User: What chemical problem does this site pose? The target is an HTH arsR-type domain-containing protein from unclassified Candidatus Omnitrophota, possibly just one domain of it, and the binder is a 64-residue minibinder.

Target sequence: MRYHQPFDEILDSRPKLQVLRFLCRKGGEWGVRRLAAEVGMNPVTAHRALRALHQATLLEHRRVGTSDCYALRDDHDLVQEILRPLFRREAEGLERLAQRLRKILGTRRRSAVVTMALYGSVARGQERPTSDLDCLVVVTSASAKSSVRQALESAWRPVMQAFGNPLALSVKTVREAQGMARRRSPLWQNILEQHRVLWGQPLAQVIRGRAA

Starting binder: GSEQLRRELREDAAEKISSLASQLRFFEAFKRAHGGNVSDEDEAFYRRIAASMQSQIEIYKALS

Predicted complex (target, then binder):
């Protein structure tokens, strides 16, 4: 194990990041061609990354017939203490956003929120670091709309400081969301197809439920 | 069709423009409340954020 600047050789390229992310999530032993297909990577590029990570002592290697197979060394200190936690926390980014938004709302306003969801580029996985957050907030009543909107808008600073994204809010009552669904709103259909629920009820359930 | 989608995108954009404009007013109020006690690094950070929000407002206006 390299003790001084170990990441310079294992986290210095996108192929290495993609291979490590995949192995940390999936575990197990993988032939080069199967791994490359799962990650959506050229097999030659994947093999070069796997060899480099094996030379860095992070992977086990064996030949199985004519195939080179690699597995993440689960007992390796960097794997246990850094890489698995790193990629776990990477996957929790939207949960951390959701926790921050729930904290901003507080208990009373949070109970008036039926669903909080992202749509747009973030929901499609096509965001840039400075993309706005297209945020749909479904609330129980018209009286909750202005209170929830103002709380989130007035808290722009903690959101921008923590994540670097402005909130682009769309606040609807359950009745309004159900009305959009009944009208077969093309916008609502696009949201239903490509959204991420941060917190609350699935949007399909909101449509089927009664207005508060 | 495409006309209904465009109309709905404009309405959604108008709501998002209102949200971003409100956040810019809170940012300006924060600056006034801290008049001169904001570090150069914090000022540069908030200016970058305000420019990003204003750029997003202009994009949404082009849709409406």
């Amino acid at each position: 194990m390299r003790y001084h600047q170990p990441f310079d050789e294992i986290l210095d390229s996108r192929p290495k990041l993609q291979v490590l992310r995949f192995l940390c999530r999936k575990g197990g032993e993988w032939g080069v061609r199967r791994l490359a297909a799962e990650v959506g990577m050229n097999p030659v590029t994947a093999h070069r990354a796997l060899r480099a990570l094996h030379q860095a002592t992070l992977l086990e290697h064996r030949r199985v017939g004519t195939s080179d197979c690699y597995a993440l060394r689960d007992d390796h200190d960097l794997v246990q203490e850094i890489l698995r936690p790193l990629f776990r926390r990477e996957a929790e980014g939207l949960e951390r956003l959701a926790q921050r938004l729930r904290k901003i709302l507080g208990t009373r306003r949070r109970s008036a929120v039926v669903t909080m969801a992202l749509y747009g580029s973030v929901a499609r996985g096509q965001e840039r670091p400075t993309s706005d957050l297209d945020c749909l907030v479904v609330v129980t009543s018209a009286s909750a709309k202005s209170s929830v909107r103002q709380a989130l808008e007035s808290a722009w600073r903690p959101v921008m400081q923590a994540f670097g994204n402005p909130l682009a809010l769309s606040v609807k009552t359950v009745r309004e969301a159900q009305g959009m669904a009944r009208r077969r709103s093309p916008l609502w259909q696009n949201i239903l197809e490509q959204h991420r629920v941060l917190w609350g009820q699935p949007l399909a359930q909101v449509i089927r439920g009664r207005a508060a | 069709g495409s006309e209904q989608l465009r109309r709905e995108l404009r309405e959604d954009a108008a709501e998002k423009i209102s949200s971003l404009a409100s956040q810019l007013r809170f940012f300006e109020a924060f600056k006034r409340a801290h008049g001169g006690n904001v570090s150069d690094e914090d000022e540069a950070f908030y200016r970058r954020i305000a420019a990003s929000m204003q750029s997003q407002i202009e994009i949404y206006k082009a849709l409406s």

Model: The binder must suit a surface that mixes charges, exposed backbone and greasy side chains. Its first helix runs from target Pro186 and Leu187, across strands carrying Asp134 and Lys172, to a helix bearing Glu153 and Trp156. Its second helix adds contacts around target Met160. All structures and binding outcomes here are computed, not measured.

User: For the first trial, rate p.Phe27Ile as a change to the binder.

Model: Neutral, most likely, so it is not kept. Isoleucine rests against target Trp156 as phenylalanine does, suggesting that this contact needs no aromatic ring.

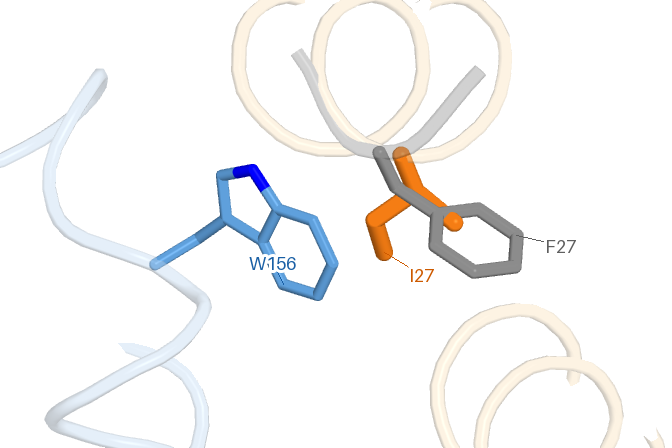
The p.Phe27Ile substitution beside target Trp156, with the old side chain gray, the new one orange and target residues blue. Dashes in these pictures mark polar contacts in a single prediction; only those that persist from model to model count as bonds in the text.

User: Is the p.Glu8Gln variant a weaker or stronger partner?

Model: Much weaker, the prediction suggests. Glu8 hydrogen-bonds to target Ser185 and the backbone of Leu187, while the variant has no reliable placement. Glutamine is similar in size but uncharged, so the carboxylate's ability to accept hydrogen bonds probably matters.

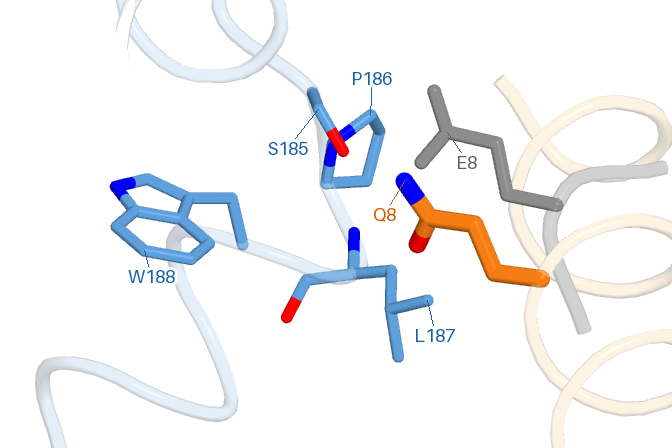
The p.Glu8Gln variant laid onto the earlier pose, near target Ser185, Pro186 and Leu187.

User: What's p.Lys16Glu likely to do to binding?

Model: Diminish it greatly, by prediction. Lys16 forms a salt bridge with target Asp134 and lies against Ala168. The variant cannot be positioned with confidence, plausibly because it sets one acid against another.

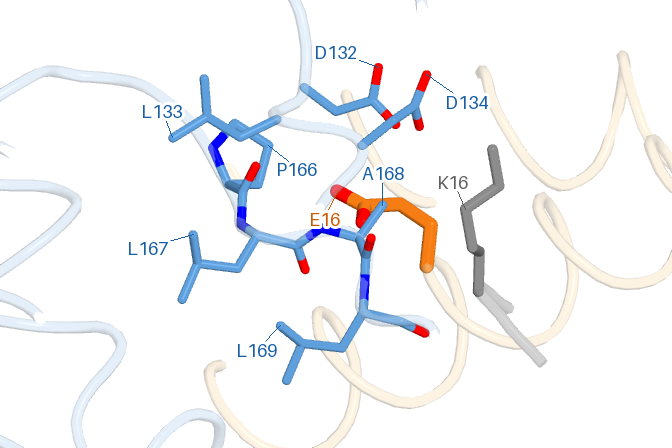
The p.Lys16Glu variant laid onto the earlier pose, near target Asp134 and Ala168.

User: How would you rate p.Asp12Leu?

Model: Highly beneficial, most likely, making this the best design so far. Asp12 hydrogen-bonds to target Tyr119 and touches Leu187. Leucine gives up the bond and nestles against both, and binder Leu5 also reaches Leu187. This patch seems to favor a nonpolar side chain over a charge.

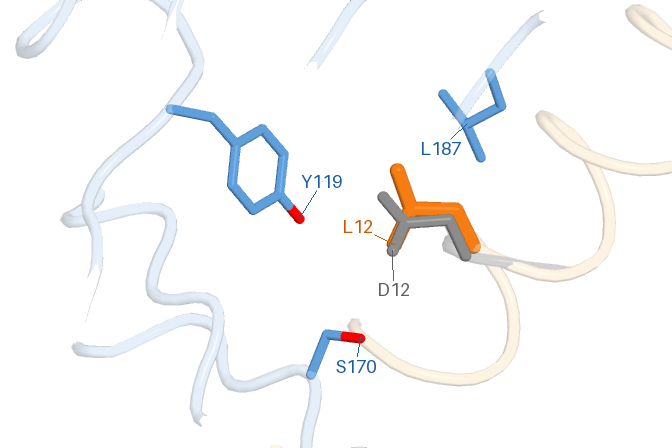
The p.Asp12Leu substitution with target Tyr119, Ser170 and Leu187.

User: With Leu12 carried forward, does p.Ser22Gly make a weaker or stronger partner?

Model: Far weaker, according to the model. Ser22 hydrogen-bonds to target Glu153, and no dependable pose emerges for the variant. Glycine removes the hydroxyl and tends to loosen helices, and either effect could hurt in this design.

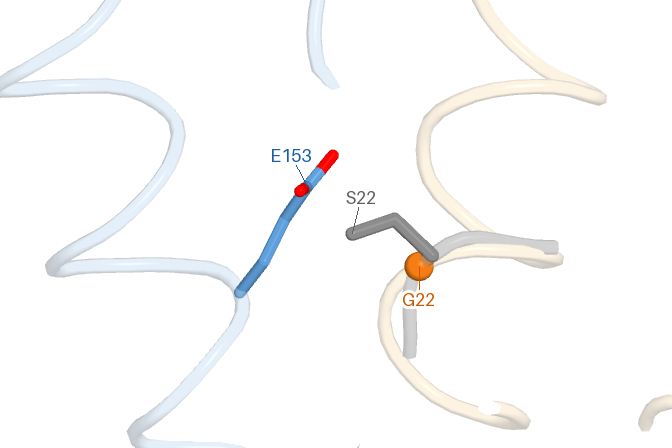
The p.Ser22Gly substitution beside target Glu153.

User: What's the likely effect of p.Phe26Ala?

Model: A large predicted loss of binding. Phe26 covers target Glu153 and Ser154, whereas alanine touches Trp156 instead. A methyl group presumably cannot replace the ring's broad contact with that helix.

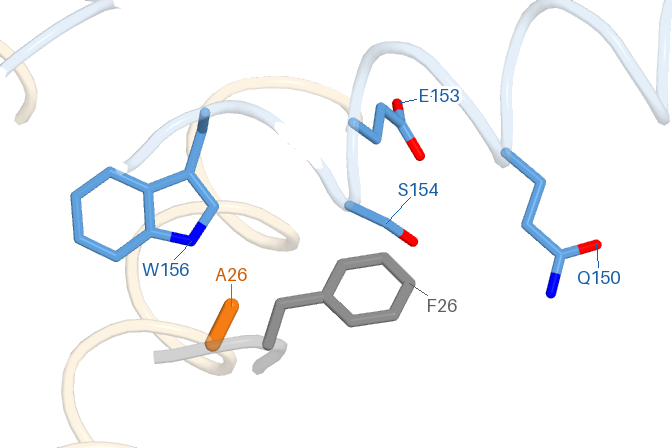
The p.Phe26Ala substitution with target Glu153, Ser154 and Trp156.

User: Rate p.Glu15Asp for me.

Model: Very harmful, most likely. Glu15 forms salt bridges with target Arg149 and Lys172, and hydrogen-bonds to Ser170 and the backbone of Val171. The variant's placement is uncertain. Aspartate keeps the charge but is a carbon shorter, so reach appears essential.

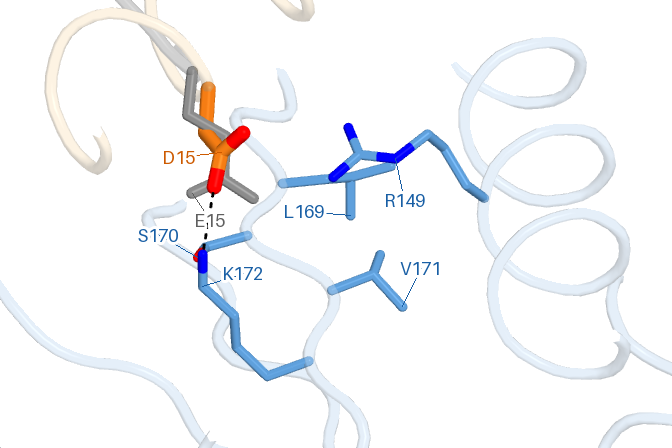
The p.Glu15Asp substitution with target Arg149, Ser170, Val171 and Lys172.

User: Is the p.Ser22Tyr variant weaker or stronger?

Model: Much weaker, as modelled, with no trustworthy pose. Tyrosine retains a hydroxyl, but its ring may be too bulky where serine bonds to target Glu153.

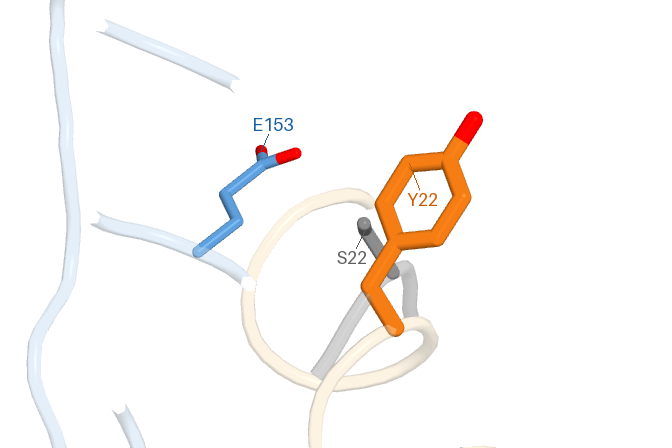
The p.Ser22Tyr substitution beside target Glu153.

User: What is p.Leu20Phe likely to do?

Model: It is expected to enhance binding, and it becomes the best design so far. Leu20 only grazes target Pro166 and Leu167, while phenylalanine settles against both and Ala168. Filling that space apparently outweighs lost contacts, including the hydrogen bond from binder Ser19 to the backbone of target Leu169.

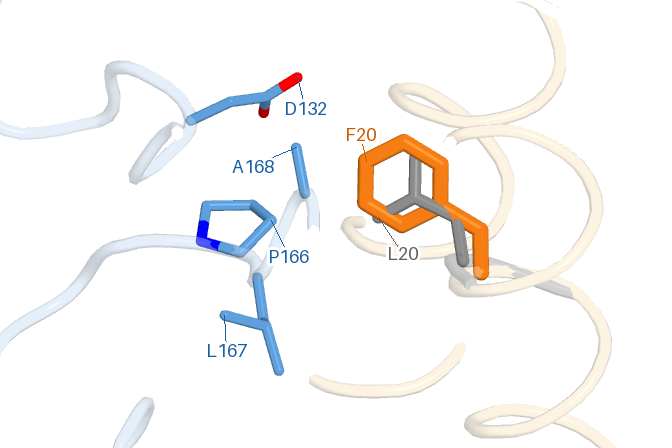
The p.Leu20Phe substitution with target Pro166, Leu167 and Ala168.

User: On the design with Leu12 and Phe20, how does p.Arg48His rate?

Model: Harmful, most likely. Arg48, in the second helix, hydrogen-bonds to the backbones of target Thr130 and Gly164 and touches Met160. The shorter histidine adds contact with Pro166 but loses the Gly164 bond, which may be the cost in this setting.

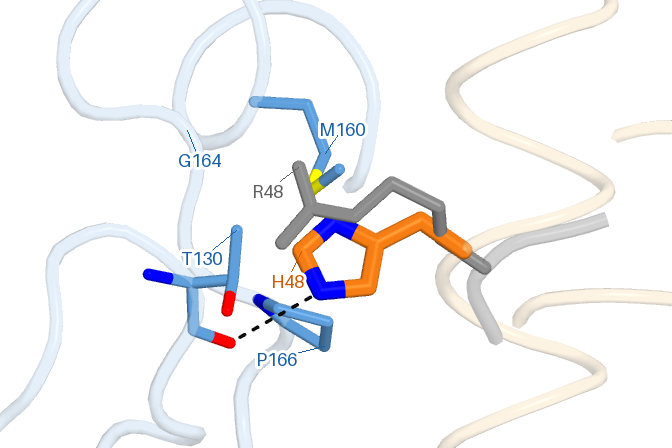
The p.Arg48His substitution with target Thr130, Met160, Gly164 and Pro166.

User: Would p.Gln4Trp give a weaker or stronger partner?

Model: Weaker, the prediction indicates. Both side chains lean on target Pro186, so the larger ring finds no new partner. The contacts do not explain the decline.

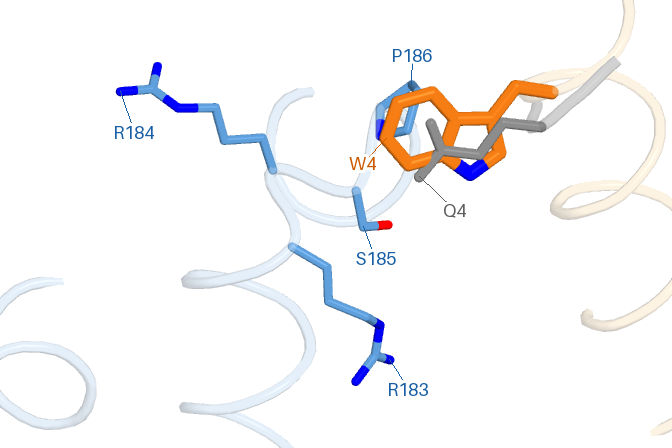
The p.Gln4Trp substitution beside the target stretch from Arg183 to Pro186.

User: What's p.Glu41Tyr likely to do to binding?

Model: Likely nothing much, so it is not adopted. Glu41 just brushes target Gln161, and tyrosine makes no lasting contact. The position seems peripheral.

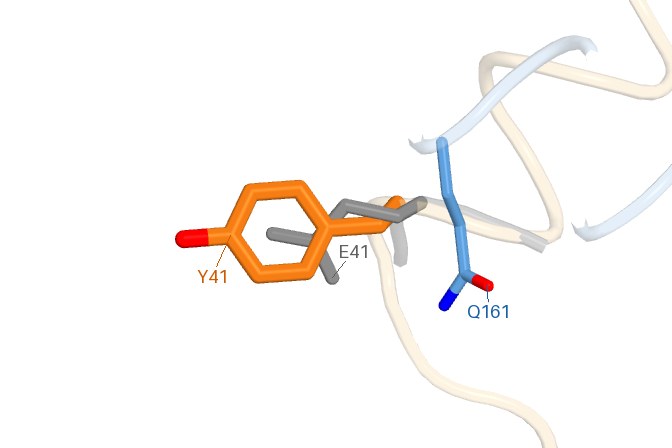
The p.Glu41Tyr substitution near target Gln161.

User: Rate p.Phe26Ser, p.Phe45Asp and p.Arg48Ser together.

Model: Very harmful, most likely. Ser26 only skims the target helix that Phe26 covers. Phe45 lies against target Trp156, Arg157 and Met160, of which aspartate keeps only Met160. Ser48 loses arginine's backbone hydrogen bonds. The blame cannot be apportioned, though shrinking Phe26 is already costly in the alanine trial.

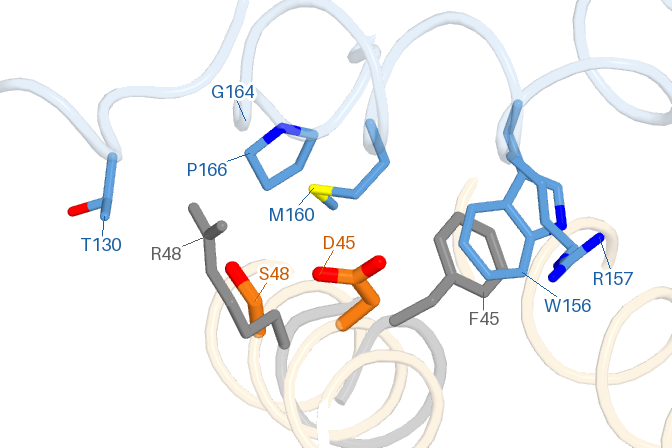
The p.Phe45Asp and p.Arg48Ser substitutions with target Thr130, Trp156, Arg157, Met160 and Gly164.

User: Is p.Glu8Leu a weaker or stronger partner?

Model: Far weaker, as computed. Leucine touches target Pro186, Leu187 and Asn190 but cannot make glutamate's hydrogen bonds. Binder Glu11 takes over those bonds to target Ser185 and Leu187, while binder Glu15 loses its bond to the target's Val171 backbone. Together with the glutamine result, this suggests that position 8 needs its carboxylate.

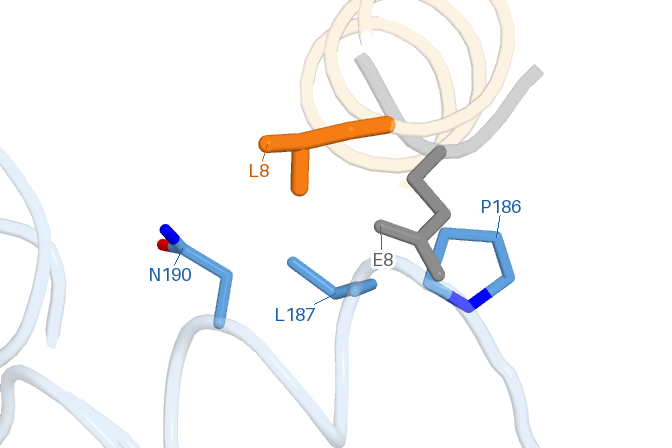
The p.Glu8Leu substitution, with the old binder laid onto the new pose, near target Pro186, Leu187 and Asn190.

User: What are p.Gly1Tyr, p.Ser22Gly and p.Arg48His likely to do in combination?

Model: They are predicted to enhance binding, giving a new best design so far. Position 1 has no stable target contact before or after. Gly22 gives up the hydrogen bond to target Glu153, and His48 again trades the Gly164 bond for contact with Pro166. Elsewhere, binder Ser19 exchanges its bond to target Glu153 for one to the Leu169 backbone, binder Lys16 reaches target Tyr119, and binder Phe20 reaches target Asp132.

A subtle repositioning may help, but no single substitution can take the credit. Gly22 and His48 each fare worse alone, Gly22 in a design without Phe20, so their effects seem to depend on context.

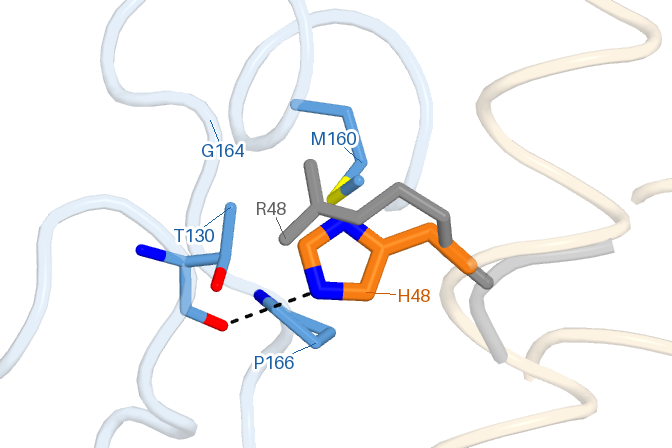
The p.Arg48His substitution in the combined variant, with target Thr130, Met160, Gly164 and Pro166.

User: With those three carried forward, how do you rate p.Phe45Tyr?

Model: Neutral, most likely, and it is not retained. Either ring sits against target Trp156, Met160 and Gln161, and the added hydroxyl brings no evident gain.

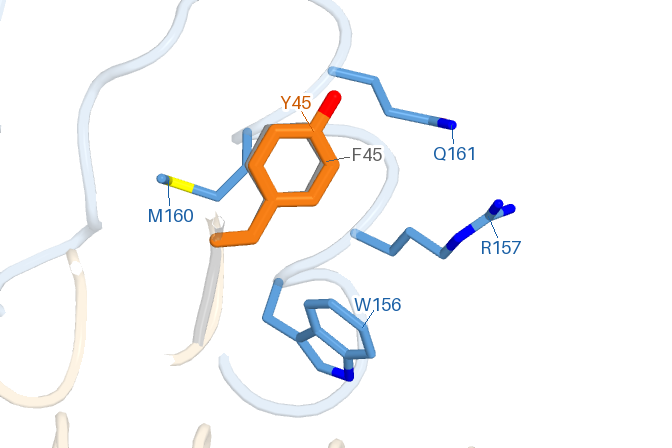
The p.Phe45Tyr substitution with target Trp156, Met160 and Gln161.

User: Which design is best overall?

Model: The one carrying p.Gly1Tyr, p.Asp12Leu, p.Leu20Phe, p.Ser22Gly and p.Arg48His. Its interface is confidently modelled, and its predicted binding is far better than the starting binder's.

Final binder: YSEQLRRELRELAAEKISSFAGQLRFFEAFKRAHGGNVSDEDEAFYRHIAASMQSQIEIYKALS

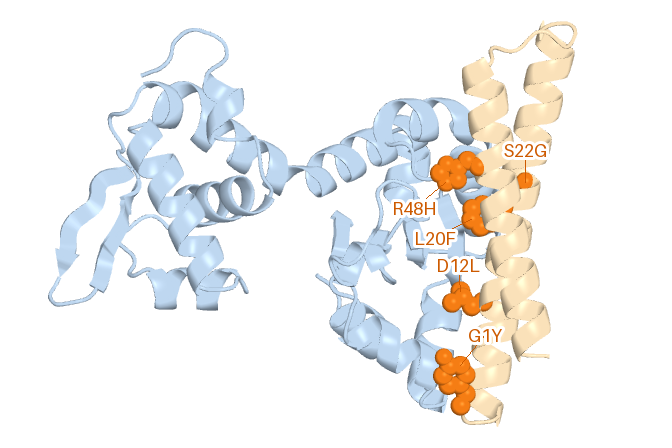
The final complex, with the target pale blue, the binder pale orange and side chains that differ from the start as orange spheres.

User: So what does this target want from a binder?

Model: The predictions favor precise polar anchors interleaved with nonpolar packing along the first helix. The anchors are binder Glu8 at target Ser185 and the Leu187 backbone, full-length Glu15 at target Ser170 and Lys172, and positive Lys16 opposite target Asp134.

For packing, they favor binder Leu12 against target Tyr119 and Leu187, Phe20 over target Pro166 and Ala168, and Phe26 along target Glu153 and Ser154. Around target Trp156 there is latitude: phenylalanine or isoleucine serves at binder position 27, and phenylalanine or tyrosine at 45.

They disfavor neutralizing Glu8, shortening Glu15, reversing the charge of Lys16, shrinking Phe26, and placing a bulky ring at binder position 4 or 22. Gly22 and His48 are supported only as part of the combination with Tyr1.